The target is an XRE family transcriptional regulator from Cyanophyceae.

Target sequence: MNANDLKQDAPEITLESLIETSGKTQRELGIALGVTELTIRNWAKRRKIPRLDNAAALAAELGVSLKTLTRSLQIDVARVPDDTRYPSDD

Starting nanobody, numbered sequentially along the chain: DVQLVESGGGLVQPGGSLRLSCAYSGSIAPYFTMDWYRQAPGKERELVAGIFIDLLINADSTNYADSVKGRFTISRDSAKNTVYLQMNSLKPEDTAVYYCNAKFFRGRKLEEYWGQGTQVTVSS

A model of the two together, with the target as the first chain:
């Protein structure tokens, strides 16, 4: 049984779930981004949305693409083109 | 549940190459991490390389420990449910047991699974 067989049972991707999956603490993220742990918590609990510069820094720190991070903020990215095409492109 | 099986370890001379495989079976989520850790005798386990896989948008993101950047490459073959660690320019310092790790949500619970490990020995 693979992940696609259970797609409808999987939790929606969220910033909180990305943080947990990364194994990093909110304190560590706060230090790395130069923001308070409370700020990280507010983003993770969806009380506030990070500004774009902080979202990019979060993606880098969590080891995910910016597209995945944006999806974890509950923003529809289906129409966002990929940044890098596979080897046959240009 | 999920089972992880590592393979591809062995004895190799310095400067050589090995490719480790981590085959996963059982149910897994549409997004998950697959990480390689290593542990040398007398040392703590350390992260070597990881890949975050987002199947819903077909996006992968890789990360590497500084000590292996440029030498190791993590990749996946989803048709075979396998993640690879290509290890080039091996050094005696890379000698360790290498473990595959998976993290994903099942429902609201973050689950974590480990393989049993595969030995890599770099020695002349």
């Amino acid at each position: 049984m693979n992940a696609n067989d259970l797609k409808q049972d999987a939790p929606e991707i969220t910033l909180e779930s990305l943080i947990e999956t990364s194994g990093k603490t909110q304190r560590e993220l706060g230090i790395a981004l130069g923001v308070t742990e409370l700020t990280i918590r507010n983003w993770a609990k969806r009380r506030k949305i990070p500004r774009l510069d902080n979202a990019a820094a979060l993606a880098a720190e969590l080891g995910v693409s910016l597209k995945t991070l944006t999806r974890s903020l509950q923003i529809d990215v289906a129409r966002v083109p990929d940044d890098t095409r596979y080897p046959s492109d240009d | 549940d999920v089972q992880l099986v590592e393979s591809g370890g062995g004895l190799v001379q310095p400067g050589g190459s090995l490719r480790l495989s981590c085959a996963y079976s059982g149910s897994i989520a549409p997004y998950f991490t697959m990480d390689w850790y290593r542990q040398a005798p007398g040392k703590e386990r350390e992260l070597v390389a990881g890949i975050f896989i987002d199947l819903l948008i077909n996006a992968d993101s890789t990360n590497y420990a500084d000590s292996v950047k440029g030498r190791f490459t993590i990749s996946r073959d989803s048709a075979k449910n396998t993640v690879y660690l290509q290890m080039n320019s091996l050094k005696p310092e890379d000698t360790a047991v290498y473990y595959c790790n998976a993290k994903f949500f099942r429902g609201r619970k973050l689950e974590e699974y480990w393989g049993q490990g595969t030995q890599v020995t770099v020695s002349s």

Every structure and outcome here comes from computer prediction, and none has been confirmed by experiment.

Carrying Pro30 to Ser in CDR1, the nanobody is probably a stronger binder than the starting design, which has no reliable placement on the target. Ser30 makes no consistent contact, so the gain may come from freeing the loop of proline's rigid ring. This design becomes the parent sequence.

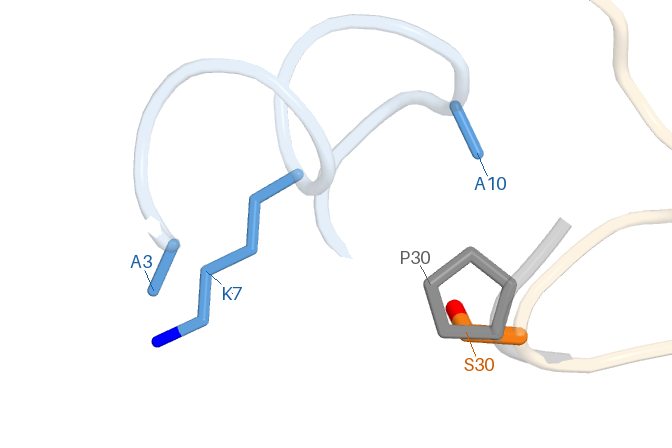
Pro30 to Ser with target Ala3, Lys7 and Ala10, showing the old side chain in gray, the new in orange and the target's residues in blue. Each close-up shows one of several predicted models, with close polar atoms joined by dashes; the discussion ignores those that don't recur across predictions.

When Leu110 to Phe is modeled in CDR3, the complex is essentially unaffected. Both side chains rest against the target's helical Glu20 and Thr21, which suggests that leucine already covers the available surface. Binder Tyr31 and Thr33 gain hydrogen bonds to the target backbone and Ile57 leaves target Thr68, with no net benefit. The parent sequence stays.

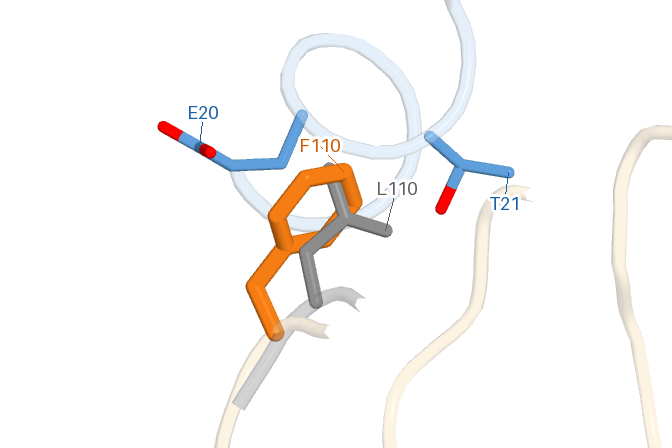
Leu110 to Phe beside target Glu20 and Thr21.

The design combining Tyr31 to Trp and Thr33 to Arg in CDR1 with Leu110 to Phe shows much better predicted binding. Tyr31 lay against target Ile13 and Ser17, hydrogen bonding to the serine. The larger Trp31 gives up that bond but extends over Pro11 and Thr21 and bonds to the Pro11 backbone. Thr33 only grazed target Thr21, whereas Arg33 reaches the backbone of Gly63.

Phe110 alone made little difference, so the CDR1 pair probably matters more, though this design cannot divide the credit. All three replacements enter the parent sequence.

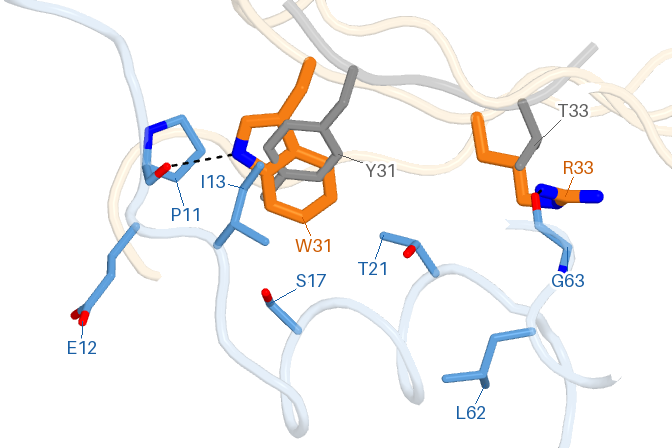
Tyr31 to Trp and Thr33 to Arg among target Pro11, Ile13, Ser17, Thr21 and Gly63.

With Arg33 to Lys, the nanobody is probably a far weaker binder than the parent sequence. Lysine keeps the charge but settles against target Thr21 without the hydrogen bond to Gly63, and binder Trp31 loses its bond to Pro11. The position seems to need arginine's reach and its flat guanidinium group, a good partner for backbone carbonyls. Arg33 stays.

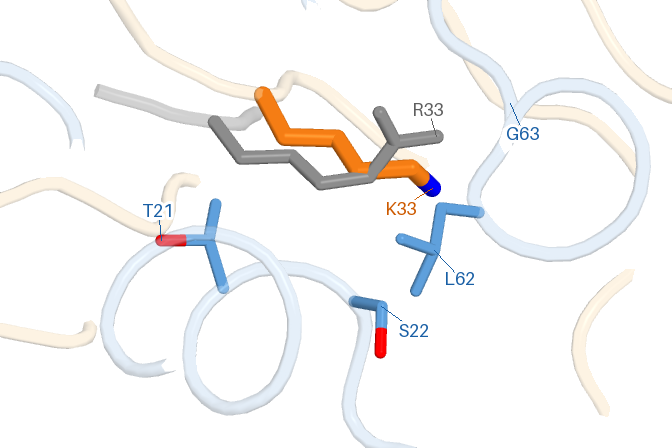
Arg33 to Lys near target Thr21, Leu62 and Gly63.

Modeling Trp31 to Ile together with Phe52 to Gly and Ile57 to Trp, both in CDR2, strongly destabilizes the complex, and the nanobody no longer has a dependable position. The design removes the tryptophan over target Pro11 and Ile13 and the ring covering Leu18, Val64 and Thr68, while adding bulk where Ile57 only brushed Arg71. Lost hydrophobic contact is a plausible cause, but no single replacement can be blamed, and none is kept.

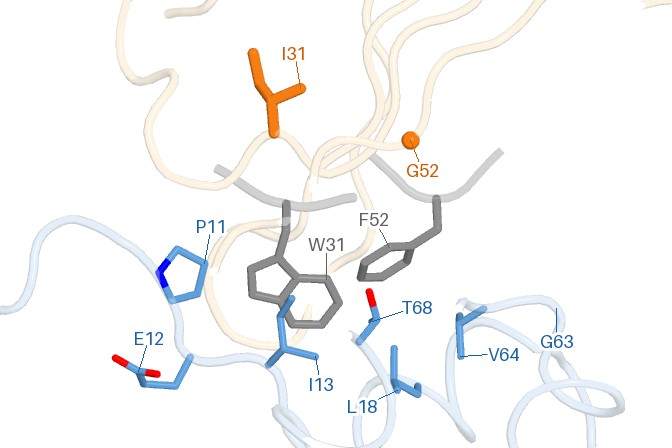
Trp31 to Ile and Phe52 to Gly with target Pro11, Ile13, Leu18, Val64 and Thr68.

The Leu56 to Tyr variant, in CDR2, shows poorer predicted binding and is set aside. Leucine lightly touched target Leu6, Lys7 and Ala10, while tyrosine lies against Arg71. Binder Asp54 gains a hydrogen bond to target Thr68, and Lys103 loses contact with Gly23. Aromatic rings often pair well with arginine, and these contacts do not clearly explain the decline.

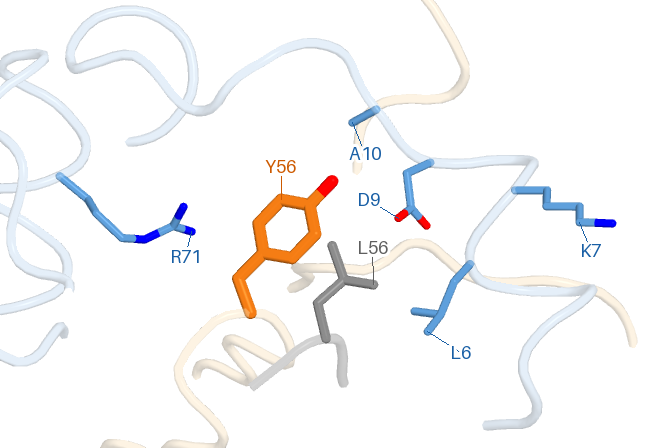
Leu56 to Tyr with target Leu6, Lys7, Ala10 and Arg71.

Carrying Trp31 to His, the nanobody is expected to bind far more weakly than the parent sequence. Histidine retains only the contact with target Ile13, giving up Ser17, Thr21 and Pro11 along with the backbone hydrogen bond. Its small, polar ring apparently cannot span this patch between loop and helix, and Trp31 remains.

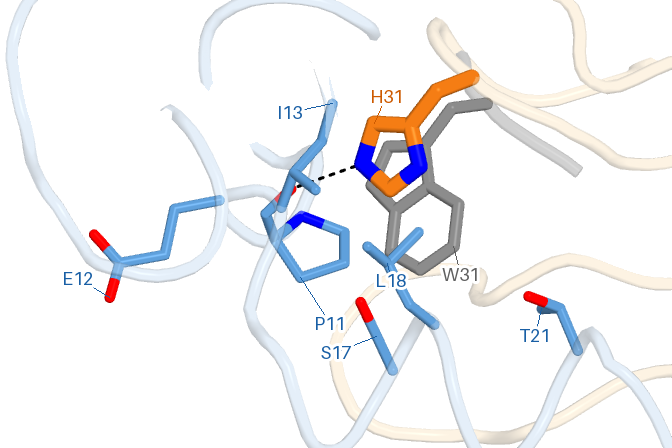
Trp31 to His facing target Pro11, Ile13, Ser17 and Thr21.

When Lys103 to Thr is modeled in CDR3, the complex is greatly destabilized and its arrangement becomes uncertain. Lysine stretched along target Thr21 to Gly23, in the loop just past the helix. A short, branched threonine probably cannot reach that far, and it also removes a positive charge. The replacement is dropped.

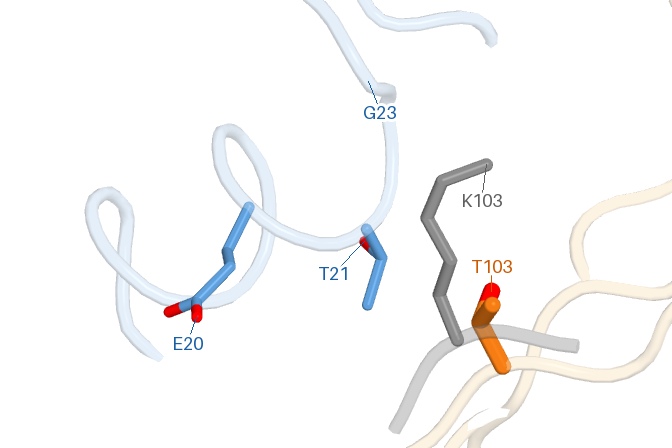
Lys103 to Thr near target Glu20, Thr21 and Gly23.

The Phe105 to Met variant, also in CDR3, shows roughly unchanged predicted binding. Methionine preserves the contacts with target Pro11, Ser17 and Thr21 and loses only Glu20, while binder Trp31 picks up Leu18. A flexible hydrophobic chain seems able to stand in for the ring here. With nothing gained, the parent sequence keeps Phe105.

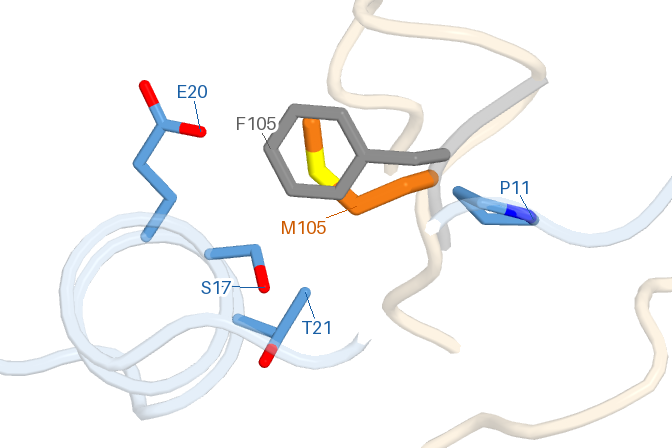
Phe105 to Met against target Pro11, Ser17, Glu20 and Thr21.

With Ser30 to Gly, the nanobody probably binds no differently from the parent sequence. Ser30 now sits against target Leu6 and Ala10, and glycine makes no lasting contact. Those contacts appear to be worth little, which fits the idea that the earlier gain came from removing proline. Ser30 is retained.

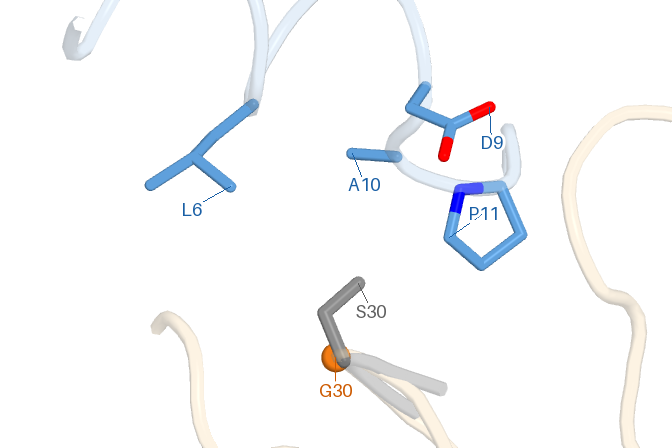
Ser30 to Gly beside target Leu6, Asp9, Ala10 and Pro11.

Modeling the reversal Trp31 to Tyr destabilizes the complex. Tyrosine still touches target Ile13 and Ser17 and hydrogen bonds to the Pro11 backbone, and it adds a bond to Ser17. It no longer lies over Pro11 and Thr21, however, so broad coverage seems to count for more than the extra polar contact. This isolates a benefit of Trp31, which stays.

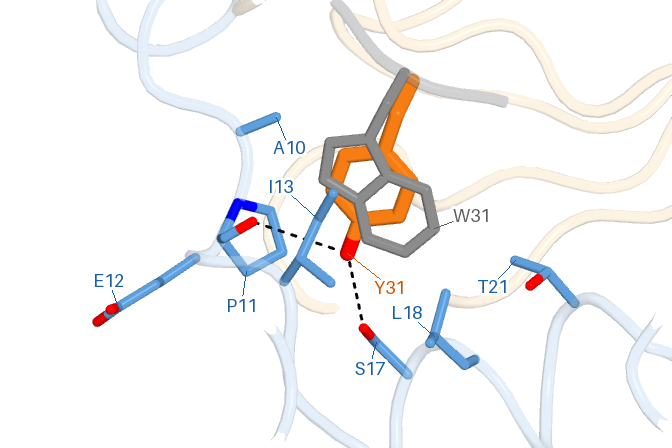
Trp31 to Tyr with target Pro11, Ile13, Ser17 and Thr21.

The design with Phe110 to Leu, another reversal, shows about the same predicted binding. Either residue covers target Glu20 and Thr21. Elsewhere, binder Gly107 gains a backbone hydrogen bond with target Asp9, and Lys103 slips off Gly23. The aromatic ring again looks optional, and the parent sequence is left as it is.

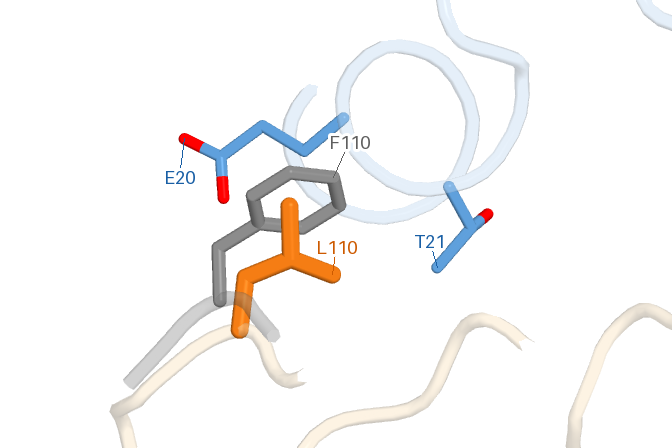
Phe110 to Leu next to target Glu20 and Thr21.

Carrying Arg33 to Gln, the nanobody is probably a far weaker binder, and the model cannot place it with any certainty. Glutamine can donate hydrogen bonds, but it is neutral and shorter than arginine, so it may fall short of the target's Gly63 backbone. The parent sequence keeps Arg33.

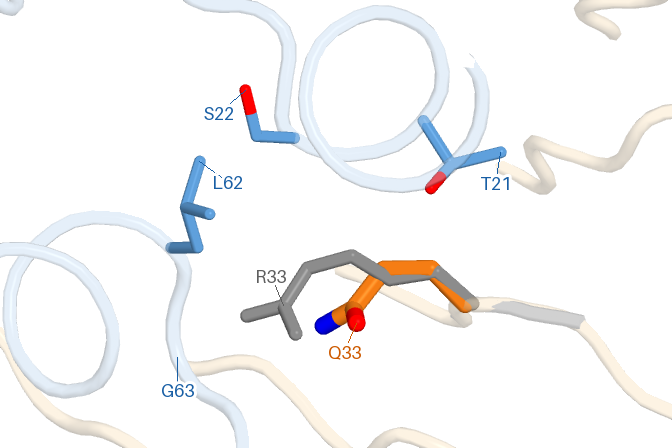
Arg33 to Gln, laid onto the parent's pose, with target Thr21, Leu62 and Gly63.

When Phe52 to Val, Phe104 to Leu and Phe110 to Val are modeled together, the complex is destabilized. Val52 keeps target Val64 but loses Leu18 and Thr68, and Val110 keeps Glu20 but loses Thr21. Position 104, in CDR3, only skims Thr21 either way. Binder Trp31 also loses its hydrogen bond to Pro11, and Arg33 shifts from Gly63 to Leu62. The smaller side chains probably fill the interface less well, though their effects cannot be separated. None is carried forward.

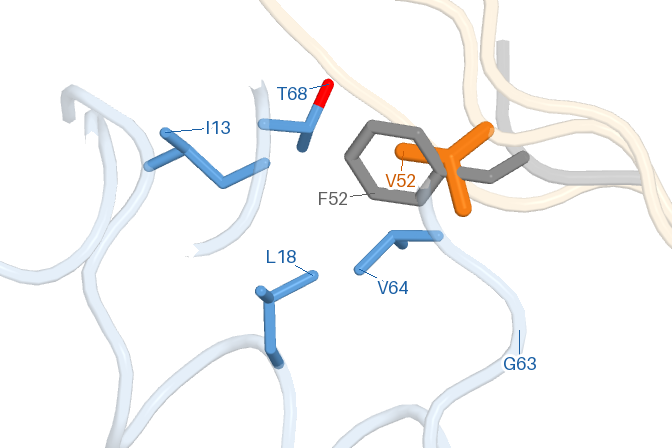
Phe52 to Val with target Leu18, Val64 and Thr68.

The Lys103 to Tyr variant shows much poorer predicted binding, with no trustworthy arrangement of the complex, and is discarded. Tyrosine is large but fails as threonine did, so bulk alone seems insufficient. The stretch along target Thr21 and Gly23 may require a flexible chain, a positive charge or both.

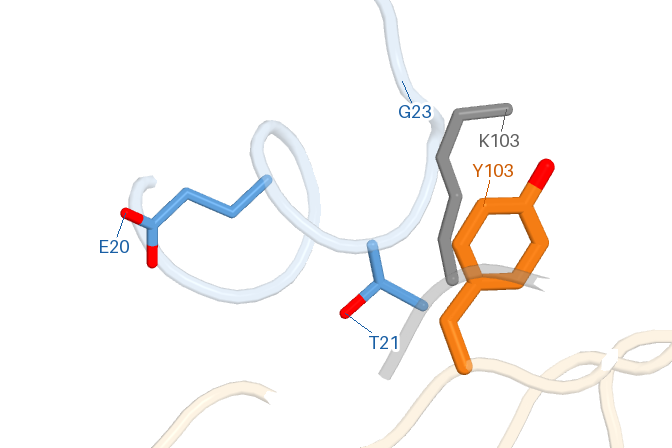
Lys103 to Tyr near target Glu20, Thr21 and Gly23.

With Ile28 to Val, Arg33 to His and Asp54 to Ala, the nanobody is expected to bind far more weakly, and its position is unresolved. Ile28, in CDR1, hardly met target Met1, but Arg33 bonded to Gly63, and Asp54, in CDR2, formed a salt bridge with Arg71. Losing Arg33 has been very costly on its own, so this design cannot show what the salt bridge is worth. The parent sequence stands.

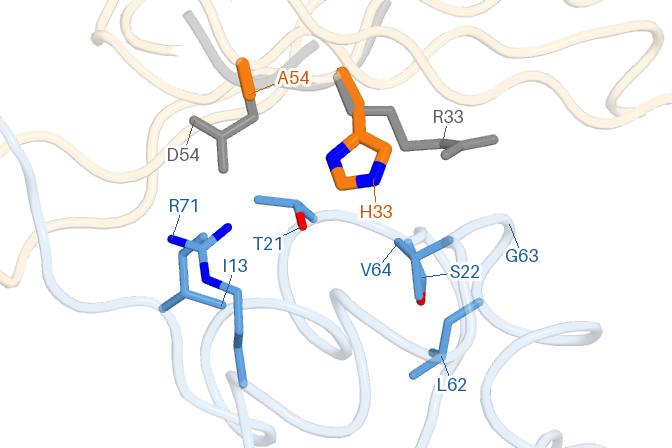
Arg33 to His and Asp54 to Ala, laid onto the parent's pose, with target Leu62, Gly63 and Arg71.

Modeling Ser30 to Gly, Asp54 to Ser and Phe104 to Gly together severely destabilizes the complex and leaves no convincing pose. Gly30 was tolerated alone, which points toward the other two replacements. Serine lacks the charge to pair with target Arg71, and although Phe104 had little contact with Thr21, glycine there could loosen CDR3. Either might be responsible, and the design is dropped.

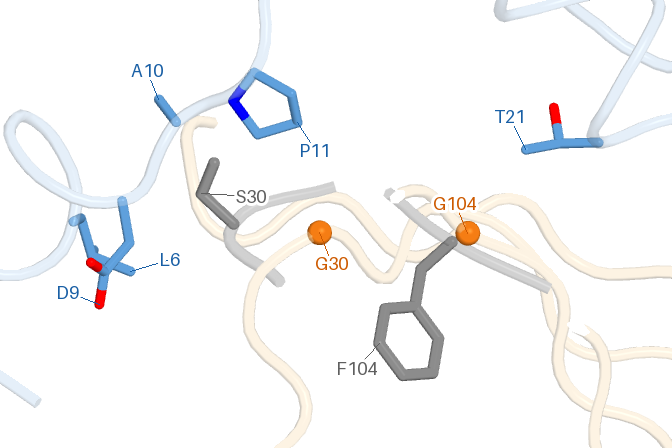
Ser30 to Gly and Phe104 to Gly, laid onto the parent's pose, with target Leu6, Ala10 and Thr21.

The Lys103 to Arg variant shows better predicted binding. Arginine lies along target Thr21 and Gly23 as lysine did, preserving length and charge, and binder Arg33 adds a hydrogen bond to the Leu62 backbone. That bond also appeared in poorer designs, so it cannot be the whole explanation, and arginine's broader tip may simply fit this surface better. Arg103 joins the parent sequence.

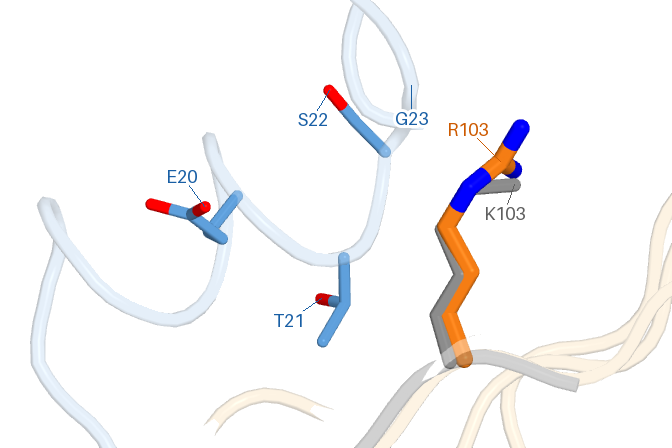
Lys103 to Arg along target Glu20, Thr21, Ser22 and Gly23.

Carrying Arg33 to Ser, the nanobody is probably a far weaker binder than the parent sequence. Serine touches target Thr21 and hydrogen bonds to its backbone, but Leu62 and Gly63 are left behind. A bond to the nearer helix apparently cannot substitute for arginine's longer reach, and Arg33 stays.

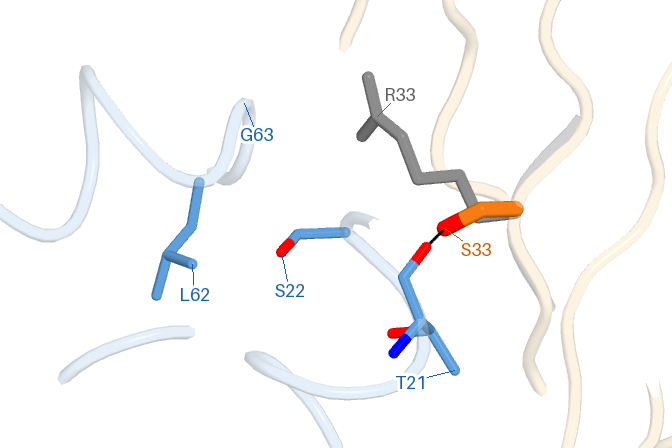
Arg33 to Ser with target Thr21, Leu62 and Gly63.

The best design overall carries Ser30, Trp31, Arg33, Arg103 and Phe110. It has a confidently modeled interface and is predicted to bind far better than the starting nanobody.

Final sequence: DVQLVESGGGLVQPGGSLRLSCAYSGSIASWFRMDWYRQAPGKERELVAGIFIDLLINADSTNYADSVKGRFTISRDSAKNTVYLQMNSLKPEDTAVYYCNARFFRGRKFEEYWGQGTQVTVSS

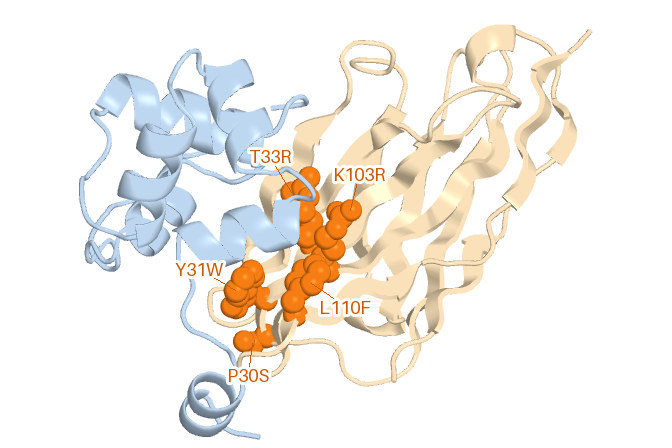
The whole final complex, with the target in pale blue, the binder in pale orange and side chains that differ from the start as orange spheres.

For this target, the predictions most clearly favor three binder residues. Trp31 covers target Ala10, Pro11, Ile13, Ser17 and Thr21 and hydrogen bonds to the Pro11 backbone. Arg33 reaches the backbone of Leu62 and Gly63, where even lysine is no substitute. Position 103 needs a long, basic side chain along Thr21 and Gly23, preferably arginine.

The predictions also favor keeping binder Phe52 over target Leu18, Val64 and Thr68, and Asp54 paired with Arg71, although these were only changed alongside other residues. Framework Ser61 and Asn63 add contacts with the target's Gly63 to Ser65 loop but were never varied. There is more freedom at binder position 105, which accepts phenylalanine or methionine, at 110, which accepts phenylalanine or leucine, and at 30, which accepts serine or glycine. The choices to avoid are proline at 30, smaller rings at 31, shorter side chains at 33, tyrosine at 56, and threonine or tyrosine at 103.